Side-chain changes in a minibinder against a DsrE family protein

The site on this gammaproteobacterial DsrE family protein asks a binder to satisfy two kinds of chemistry at once. Its strands offer backbone groups for hydrogen bonding, while the surrounding side chains form a nonpolar surface bordered by polar and charged residues. All structures and effects described here come from computational prediction, and none has been confirmed by experiment.

Target sequence: MEHNGSQRVLILVASGPSTPARCAAPFHIATLLACMDAEVTLYLTGVGTQLARREVAASLRAVEGGEPLLHFIRNAKQAGSRLLMCRQSGVQLDP

Starting binder, 89 residues: QKERRLRRRALREFIELMEIIRKSPPLGFIIFRVNGMSEEELERFARDAAEDPEKYRGQMIDTIEEFEEFIVKVFEKFMRKMEEKAKRQ

In silico complex, binder last:
């Protein structure tokens, strides 16, 4: 049994705005895990990098009448999750 | 008292997390265990895994059962920590 203070995970997010119901889940999961002291890093890749755009995050809703994606992203960051992404087209190696 | 509120919140969050997992067959994301990595190693790993996730299947939390086991471990460790803090006052 190893002595560990926390579990550490990386969440790859590859879903984009075309699947709105799926975009909030990784941020919601990250928030819950981080609230329980897991160390969480989210990495946005592929079309998932579009979720980092403010206009996308502010308008995209997983469910009608629900909170925008930006709410879930902010919650994940406030809980202590780190958010990383491919800076430019470098990770957009595929269509 | 404060500890009890945190425990109830953690339990609610645990239940909510289990519901999300069970209802979401195509998840649209992948979770890797990365214990022991430095920040630089993690960033390199993230780029490599994003390009070819199958290369690192051994680190994936890949099935609902594995995810449930992981979440239970996280929750149990957290609850034990909260109970220890309450005893120290």
């Amino acid at each position: 049994m190893e002595h560990n203070g926390s579990q550490r995970v990386l969440i790859l997010v590859a879903s984009g705005p075309s699947t709105p119901a799926r975009c909030a889940a990784p941020f919601h999961i990250a928030t819950l895990l981080a609230c329980m002291d897991a160390e969480v890093t989210l990495y946005l890749t592929g079309v998932g990098t579009q979720l980092a755009r403010r206009e996308v995050a502010a308008s995209l809703r997983a469910v009608e009448g629900g909170e925008p994606l930006l709410h879930f992203i902010r919650n994940a960051k406030q809980a202590g999750s780190r958010l990383l992404m491919c800076r430019q087209s470098g990770v957009q190696l595929d269509p | 008292q404060k500890e009890r509120r945190l425990r109830r919140r953690a339990l609610r969050e645990f239940i909510e997390l289990m519901e999300i997992i069970r209802k979401s067959p195509p998840l649209g994301f992948i979770i890797f265990r990365v214990n022991g990595m430095s920040e630089e190693e993690l960033e390199r790993f993230a780029r490599d895994a994003a390009e070819d996730p199958e290369k690192y299947r051994g680190q994936m939390i890949d099935t609902i059962e594995e995810f449930e086991e992981f979440i239970v471990k996280v929750f149990e460790k957290f609850m034990r920590k909260m109970e220890e803090k309450a005893k120290r006052q």

In the starting model, binder residues 28 to 34 pair with the target's backbone from Ser15 to Arg8. The binder's first and fourth helices cover the target helix that runs through Ile29, Leu33 and Met36, and its second helix lies over target Leu10, Thr41 and Tyr43. Each variant is made from, and compared with, the best design so far, called the incumbent.

(1) V74R changes a valine in the binder's fourth helix that packs against target Gln7 and Met36. Predicted binding is weaker. Arg74 hydrogen-bonds to Gln7 but leaves Met36, and binder Phe70 loses target Val9. A long, charged side chain probably fits poorly where a compact one covered nonpolar surface.

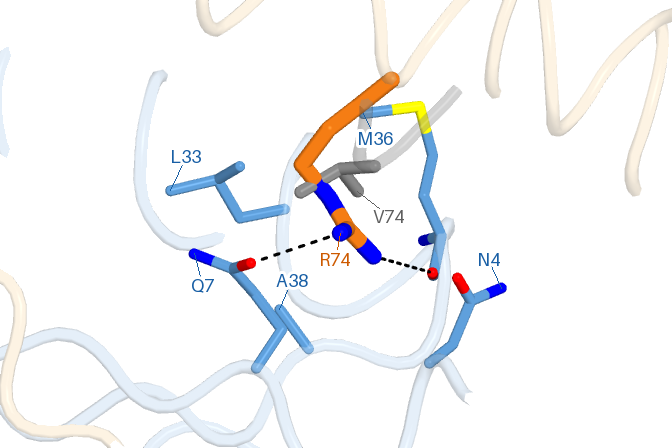
V74R beside target Gln7, Leu33 and Met36, with the old side chain in gray, the new one in orange and target residues in blue. Each close-up shows one of several predicted models, with close polar atoms joined by dashes; some don't hold up in repeat predictions, and the text doesn't count them.

(2) V34M alters the loop just after the binder's strand, where Val34 pairs with the backbone of target Arg8 and packs on Arg8, Val9 and Leu10. The variant is predicted to bind more weakly. Met34 keeps these contacts, but binder Leu42 loses target Leu10 and Thr41, suggesting that the longer side chain crowds its neighbour away.

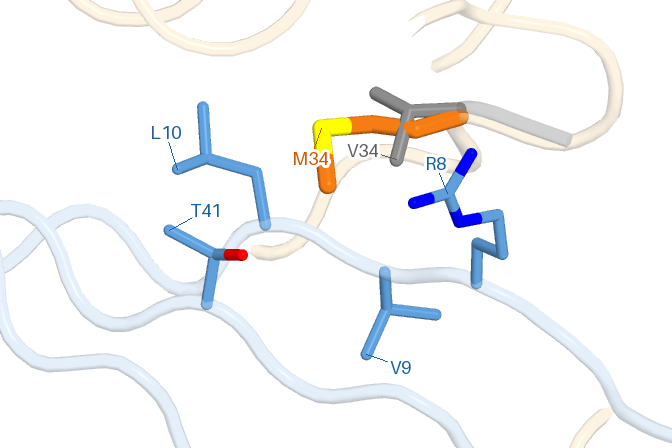
V34M with target Arg8, Val9, Leu10 and Thr41.

(3) R47E reverses a charge in the binder's second helix, where Arg47 only grazes target Tyr43. The change is predicted to be tolerated, with no gain, and the incumbent stays. Glu47 is just as peripheral, which probably explains why the sign of the charge matters little.

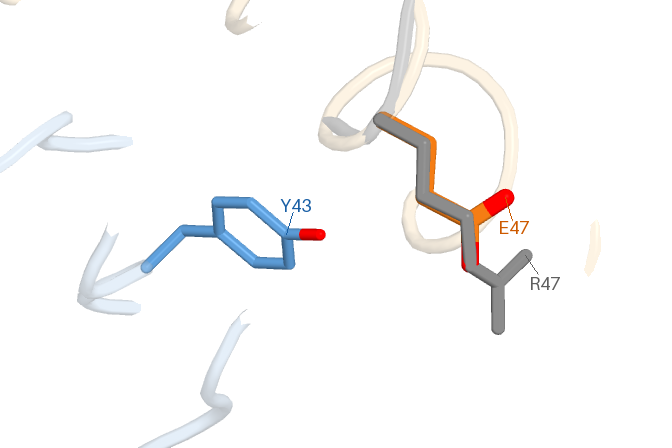
R47E near target Tyr43.

(4) E13L/R33N combines changes to the binder's first helix and strand. Glu13 packs on target Leu32, while Arg33 hardly reaches target Arg8. Predicted binding is about the same, and neither change is kept. Leu13 moves onto target Cys35 and Met36, and Asn33 remains marginal. Binder Glu16 picks up target Leu32, while binder Leu42 trades target Leu10 for Arg8, so gains and losses may cancel.

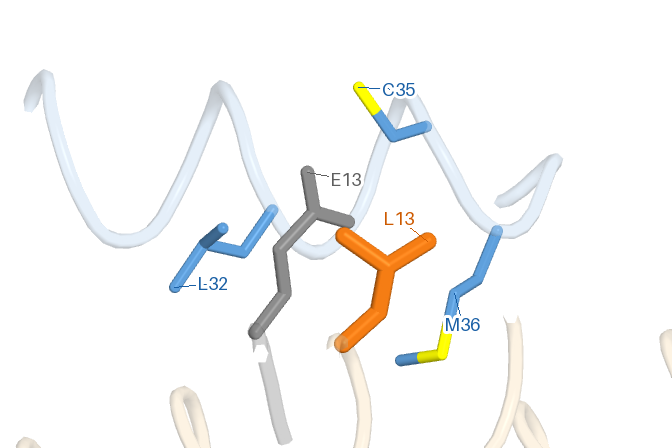
E13L with target Leu32, Cys35 and Met36.

(5) A49V enlarges a residue in the binder's second helix that lightly brushes target Leu12. The change is predicted to be damaging. Val49 makes only glancing contact with target Leu10 and Leu12, while binder Val34 loses Leu10 and the binder's Leu27–Gly28 loop loses contacts with target Arg22 and Ser15. The branched side chain may disturb nearby packing without adding much of its own.

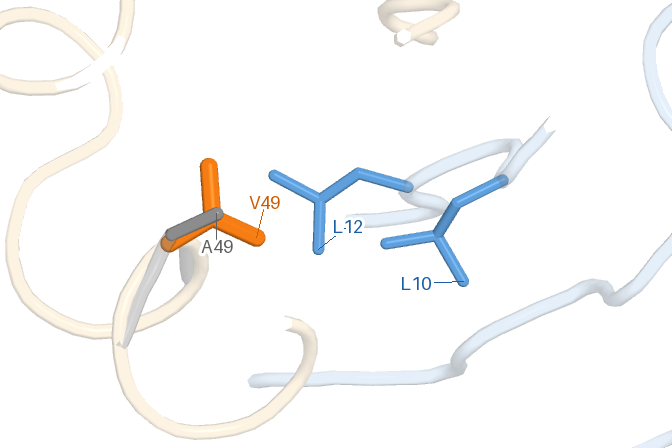
A49V with target Leu10 and Leu12.

(6) G28E/F29P alters the entry to the binder's strand. Gly28 hydrogen-bonds through its backbone to target Ser15, and Phe29 packs on target Ile11, Pro26 and Ile29. Predicted binding is essentially unchanged, and the incumbent stands. Glu28 exchanges the Ser15 bonds for a salt bridge to target Arg22, while Pro29 retains Pro26 and Ile29 but loses Ile11. The new ion pair may offset the losses.

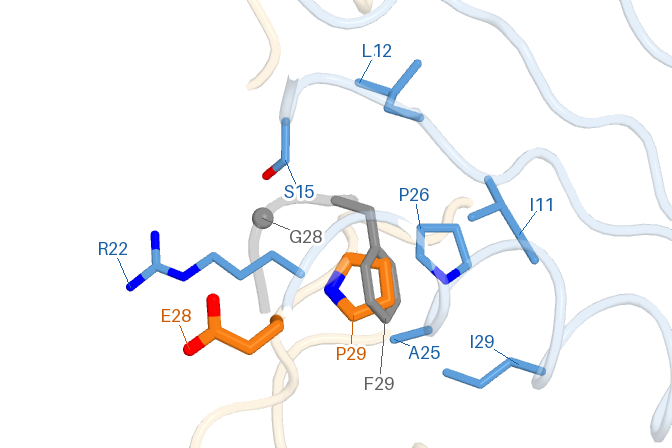
G28E/F29P with target Ile11, Ser15, Arg22, Pro26 and Ile29.

(7) M37L/F70E changes binder Met37, a loop residue whose backbone bonds to target Arg8, and Phe70, which packs from the fourth helix on target Gln7, Val9 and Leu33. The variant is predicted to bind more weakly. Leu37 preserves the backbone bond, whereas Glu70 finds no stable partner. Replacing an aromatic ring with a carboxylate beside nonpolar residues is the likelier cause, although the two changes are not separated.

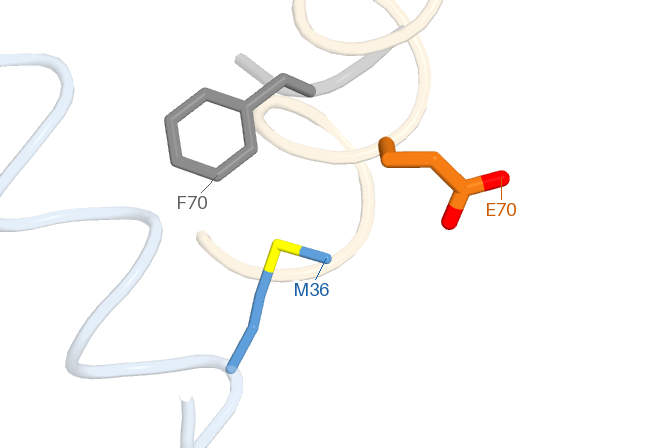
F70E near target Met36, with the old binder superimposed on the new pose.

(8) F67L/K77E makes two changes in the binder's fourth helix. Phe67 packs on target Ile29, and Lys77 bonds to the backbone of target Asn4 and touches Gly5. The pair is predicted to be tolerated, without benefit, and is not kept. Leu67 still covers Ile29, while Glu77 loses the bond, which may be worth little at this loop. The contacts from binder Leu27 and Gly28 to target Arg22 and Ser15 also lapse, so their loss need not be costly.

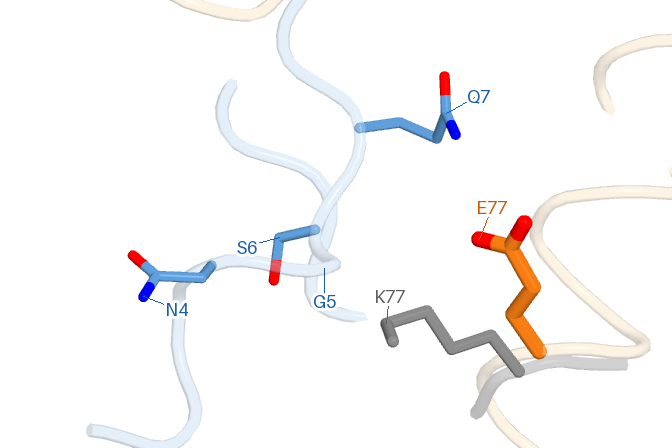
K77E beside target Asn4, Gly5, Ser6 and Gln7.

(9) N35D puts a charge on a binder loop residue that hydrogen-bonds to target Gln7 and the backbone of Arg8. Predicted binding is level with the incumbent, which is retained. Asp35 gives up Gln7, touches target Ser6 and keeps the Arg8 bond. Either small polar side chain appears able to serve here.

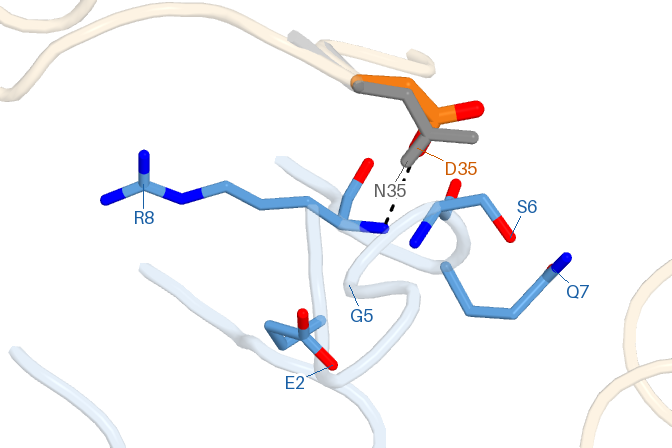
N35D with target Ser6, Gln7 and Arg8.

(10) F32L/F45L shrinks two aromatic residues of the binder. Strand residue Phe32 pairs with the backbone of target Leu10 and packs on Leu10 and Leu12; Phe45, in the second helix, also packs on Leu10. Predicted binding is much weaker. Both leucines still reach Leu10 and the backbone pairing survives, but position 32 loses Leu12, and binder contacts with target Asn4, Ser15 and Arg22 disappear. The smaller side chains probably underfill the space over the target's strand, though neither can be blamed alone.

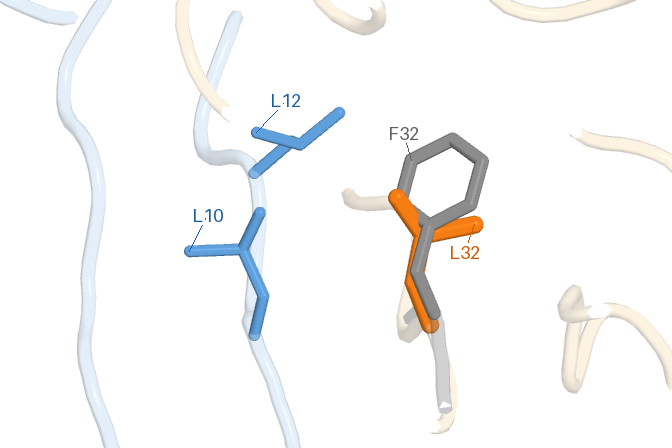
F32L with target Leu10 and Leu12.

(11) I31V removes one carbon from a binder strand residue that packs on target Val9 and Ile11. This variant is predicted to bind more tightly and becomes the incumbent. Val31 touches the same two residues, so the contacts do not explain the gain. Valine keeps the β-branching that suits a strand and may simply fit more comfortably.

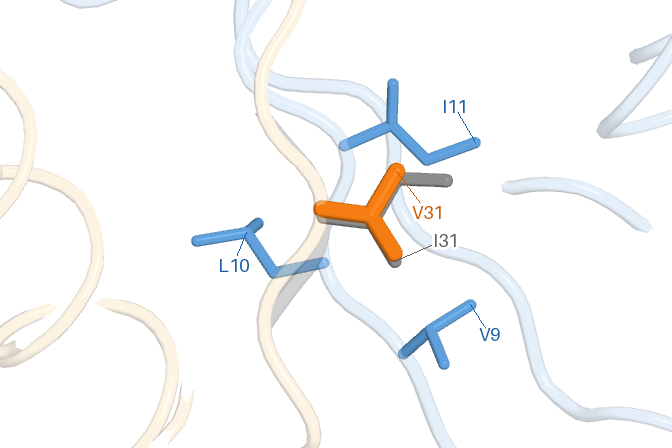
I31V with target Val9, Leu10 and Ile11.

(12) V74R is now made in the design carrying Val31, where binder Val74 packs on target Gln7, Leu33 and Met36. The change is predicted to be severely damaging. Arg74 retains only Gln7, and binder Leu17 loses target Leu32. New hydrogen bonds from binder Arg9 and Glu13 to target Gln78 and His28, respectively, do not compensate. As in variant 1, lost nonpolar packing is the likely cost.

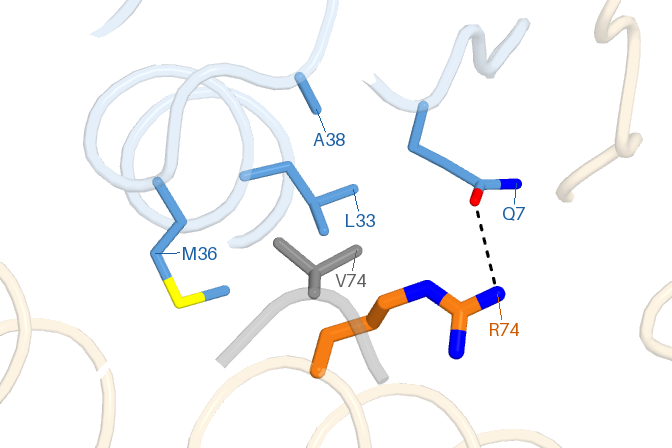
V74R with target Gln7, Leu33, Met36 and Ala38.

(13) I30G/A46Q changes binder Ile30, which pairs with the backbone of target Leu12, and Ala46, which packs from the second helix on target Leu10 and Tyr43. The variant is predicted to bind far more weakly. Both positions keep their partners, but binder Val31 loses target Val9, and binder Val34 and Leu42 lose Leu10. Glycine may loosen the strand, glutamine may wedge the helix away, or both may contribute.

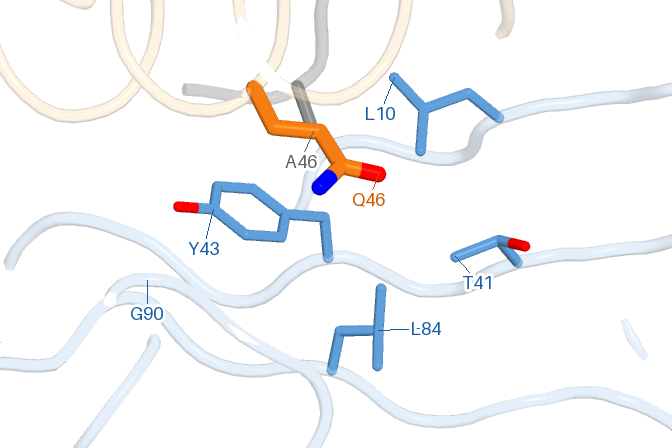
A46Q with target Leu10, Thr41, Tyr43 and Leu84.

(14) L27V/F29P alters binder Leu27, a loop residue resting on target Arg22, and Phe29, which packs on target Ile11, Pro26 and Ile29. Predicted binding is weaker. Val27 makes no lasting contact, Pro29 again loses Ile11, and binder Gly28 loses its backbone pairing with target Ala14 and Ser15. Proline is tolerated in variant 6, so the difference may lie in Val27 or in the absence of a compensating salt bridge.

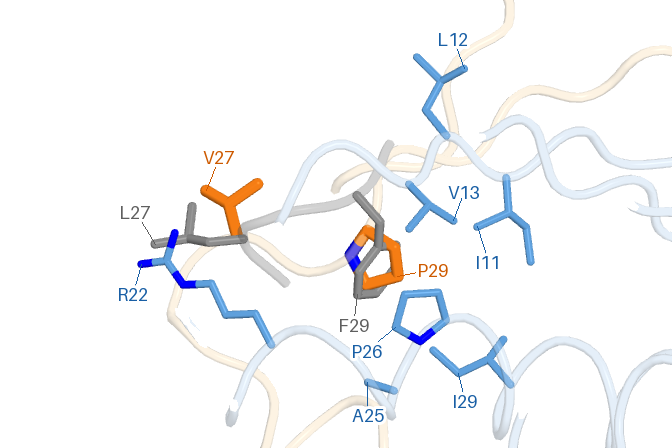
L27V/F29P with target Ile11, Arg22, Pro26 and Ile29.

(15) E13L/F78Y changes binder Glu13, which packs on target Leu32, and Phe78 in the fourth helix, which packs on target Met36 and Asp37. The pair is predicted to be advantageous, and both changes join Val31 in the new incumbent. Leu13 covers target Cys35 and Met36, a plausible nonpolar match, while Tyr78 keeps the same partners and adds a hydroxyl at this polar edge. E13L brings no gain alongside R33N in variant 4, but the designs differ elsewhere too, so neither change here earns sole credit.

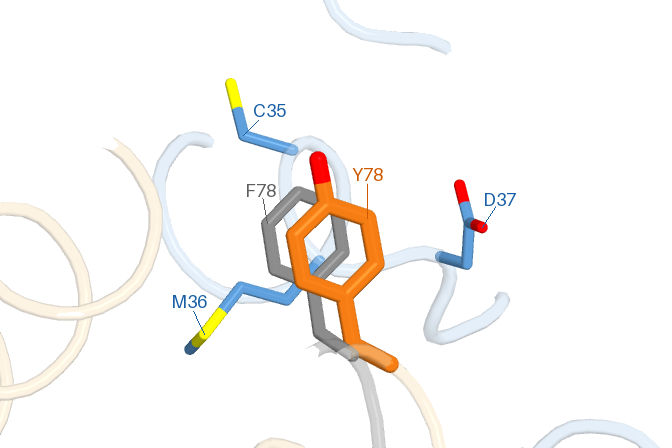
F78Y with target Cys35, Met36 and Asp37.

(16) K77R exchanges basic residues where binder Lys77 now bonds to the backbone of target Gly5 and packs on Ser6. Predicted binding hardly moves, and lysine is retained. Arg77 preserves both contacts and also packs on Gly5. Together with variant 8, this suggests a permissive position.

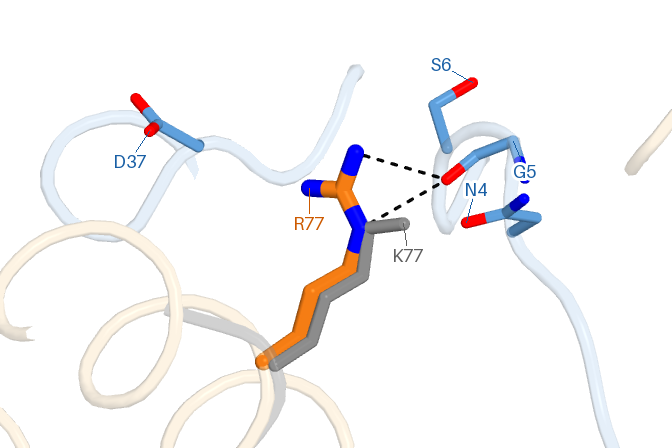
K77R with target Asn4, Gly5, Ser6 and Asp37.

(17) K73R replaces a lysine in the binder's fourth helix that packs on target Gln7. The change is predicted to be tolerated but offers no advantage and is not kept. Arg73 only skims Gln7, implying that this contact contributes little.

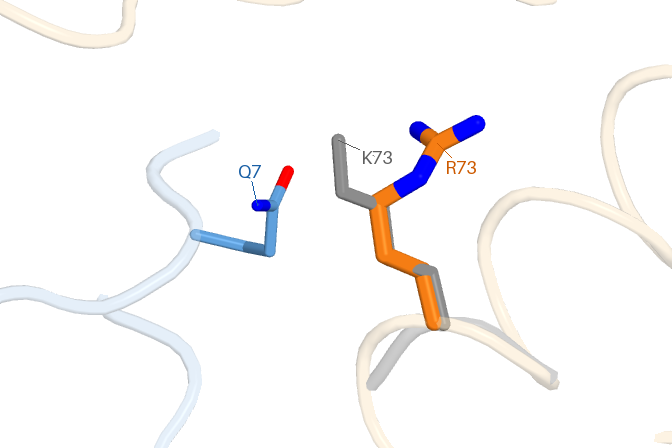
K73R beside target Gln7.

The best design overall is variant 15, which carries E13L/I31V/F78Y. It has a confidently modelled interface and is predicted to bind more tightly than the starting binder.

Final sequence: QKERRLRRRALRLFIELMEIIRKSPPLGFIVFRVNGMSEEELERFARDAAEDPEKYRGQMIDTIEEFEEFIVKVFEKYMRKMEEKAKRQ

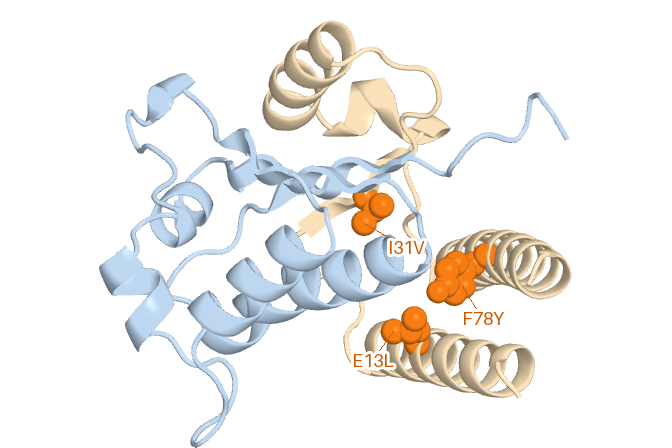
The final complex, with the target in pale blue, the binder in pale orange and side chains that differ from the start as orange spheres.

The predictions favor a binder that pairs its backbone with target Arg8, Leu10 and Leu12 and packs closely fitted nonpolar side chains on both faces of that strand. On the binder, this means valine at 31 and 34, aromatic bulk at 32 and 45, and small residues at 46 and 49, with Ile30 retained. The evidence for positions 30, 32, 45 and 46 comes only from paired changes.

Around target Leu33, Cys35 and Met36, the models favor nonpolar cover from binder Phe70 and Val74, and from Leu13 together with Tyr78. Binder Leu17, Ile20 and Phe29 cover target Ile29. Salt bridges from binder Glu39 to target Arg8 and Arg82, and from binder Lys81 to target Asp37, persist but are untested. Binder positions 35, 47, 73 and 77 accept other polar residues without predicted gain. The changes to avoid are arginine at 74, extra bulk at 34 or 49, the paired changes at 32 and 45 or at 30 and 46, and probably a charge at 70 or valine at 27 alongside proline at 29.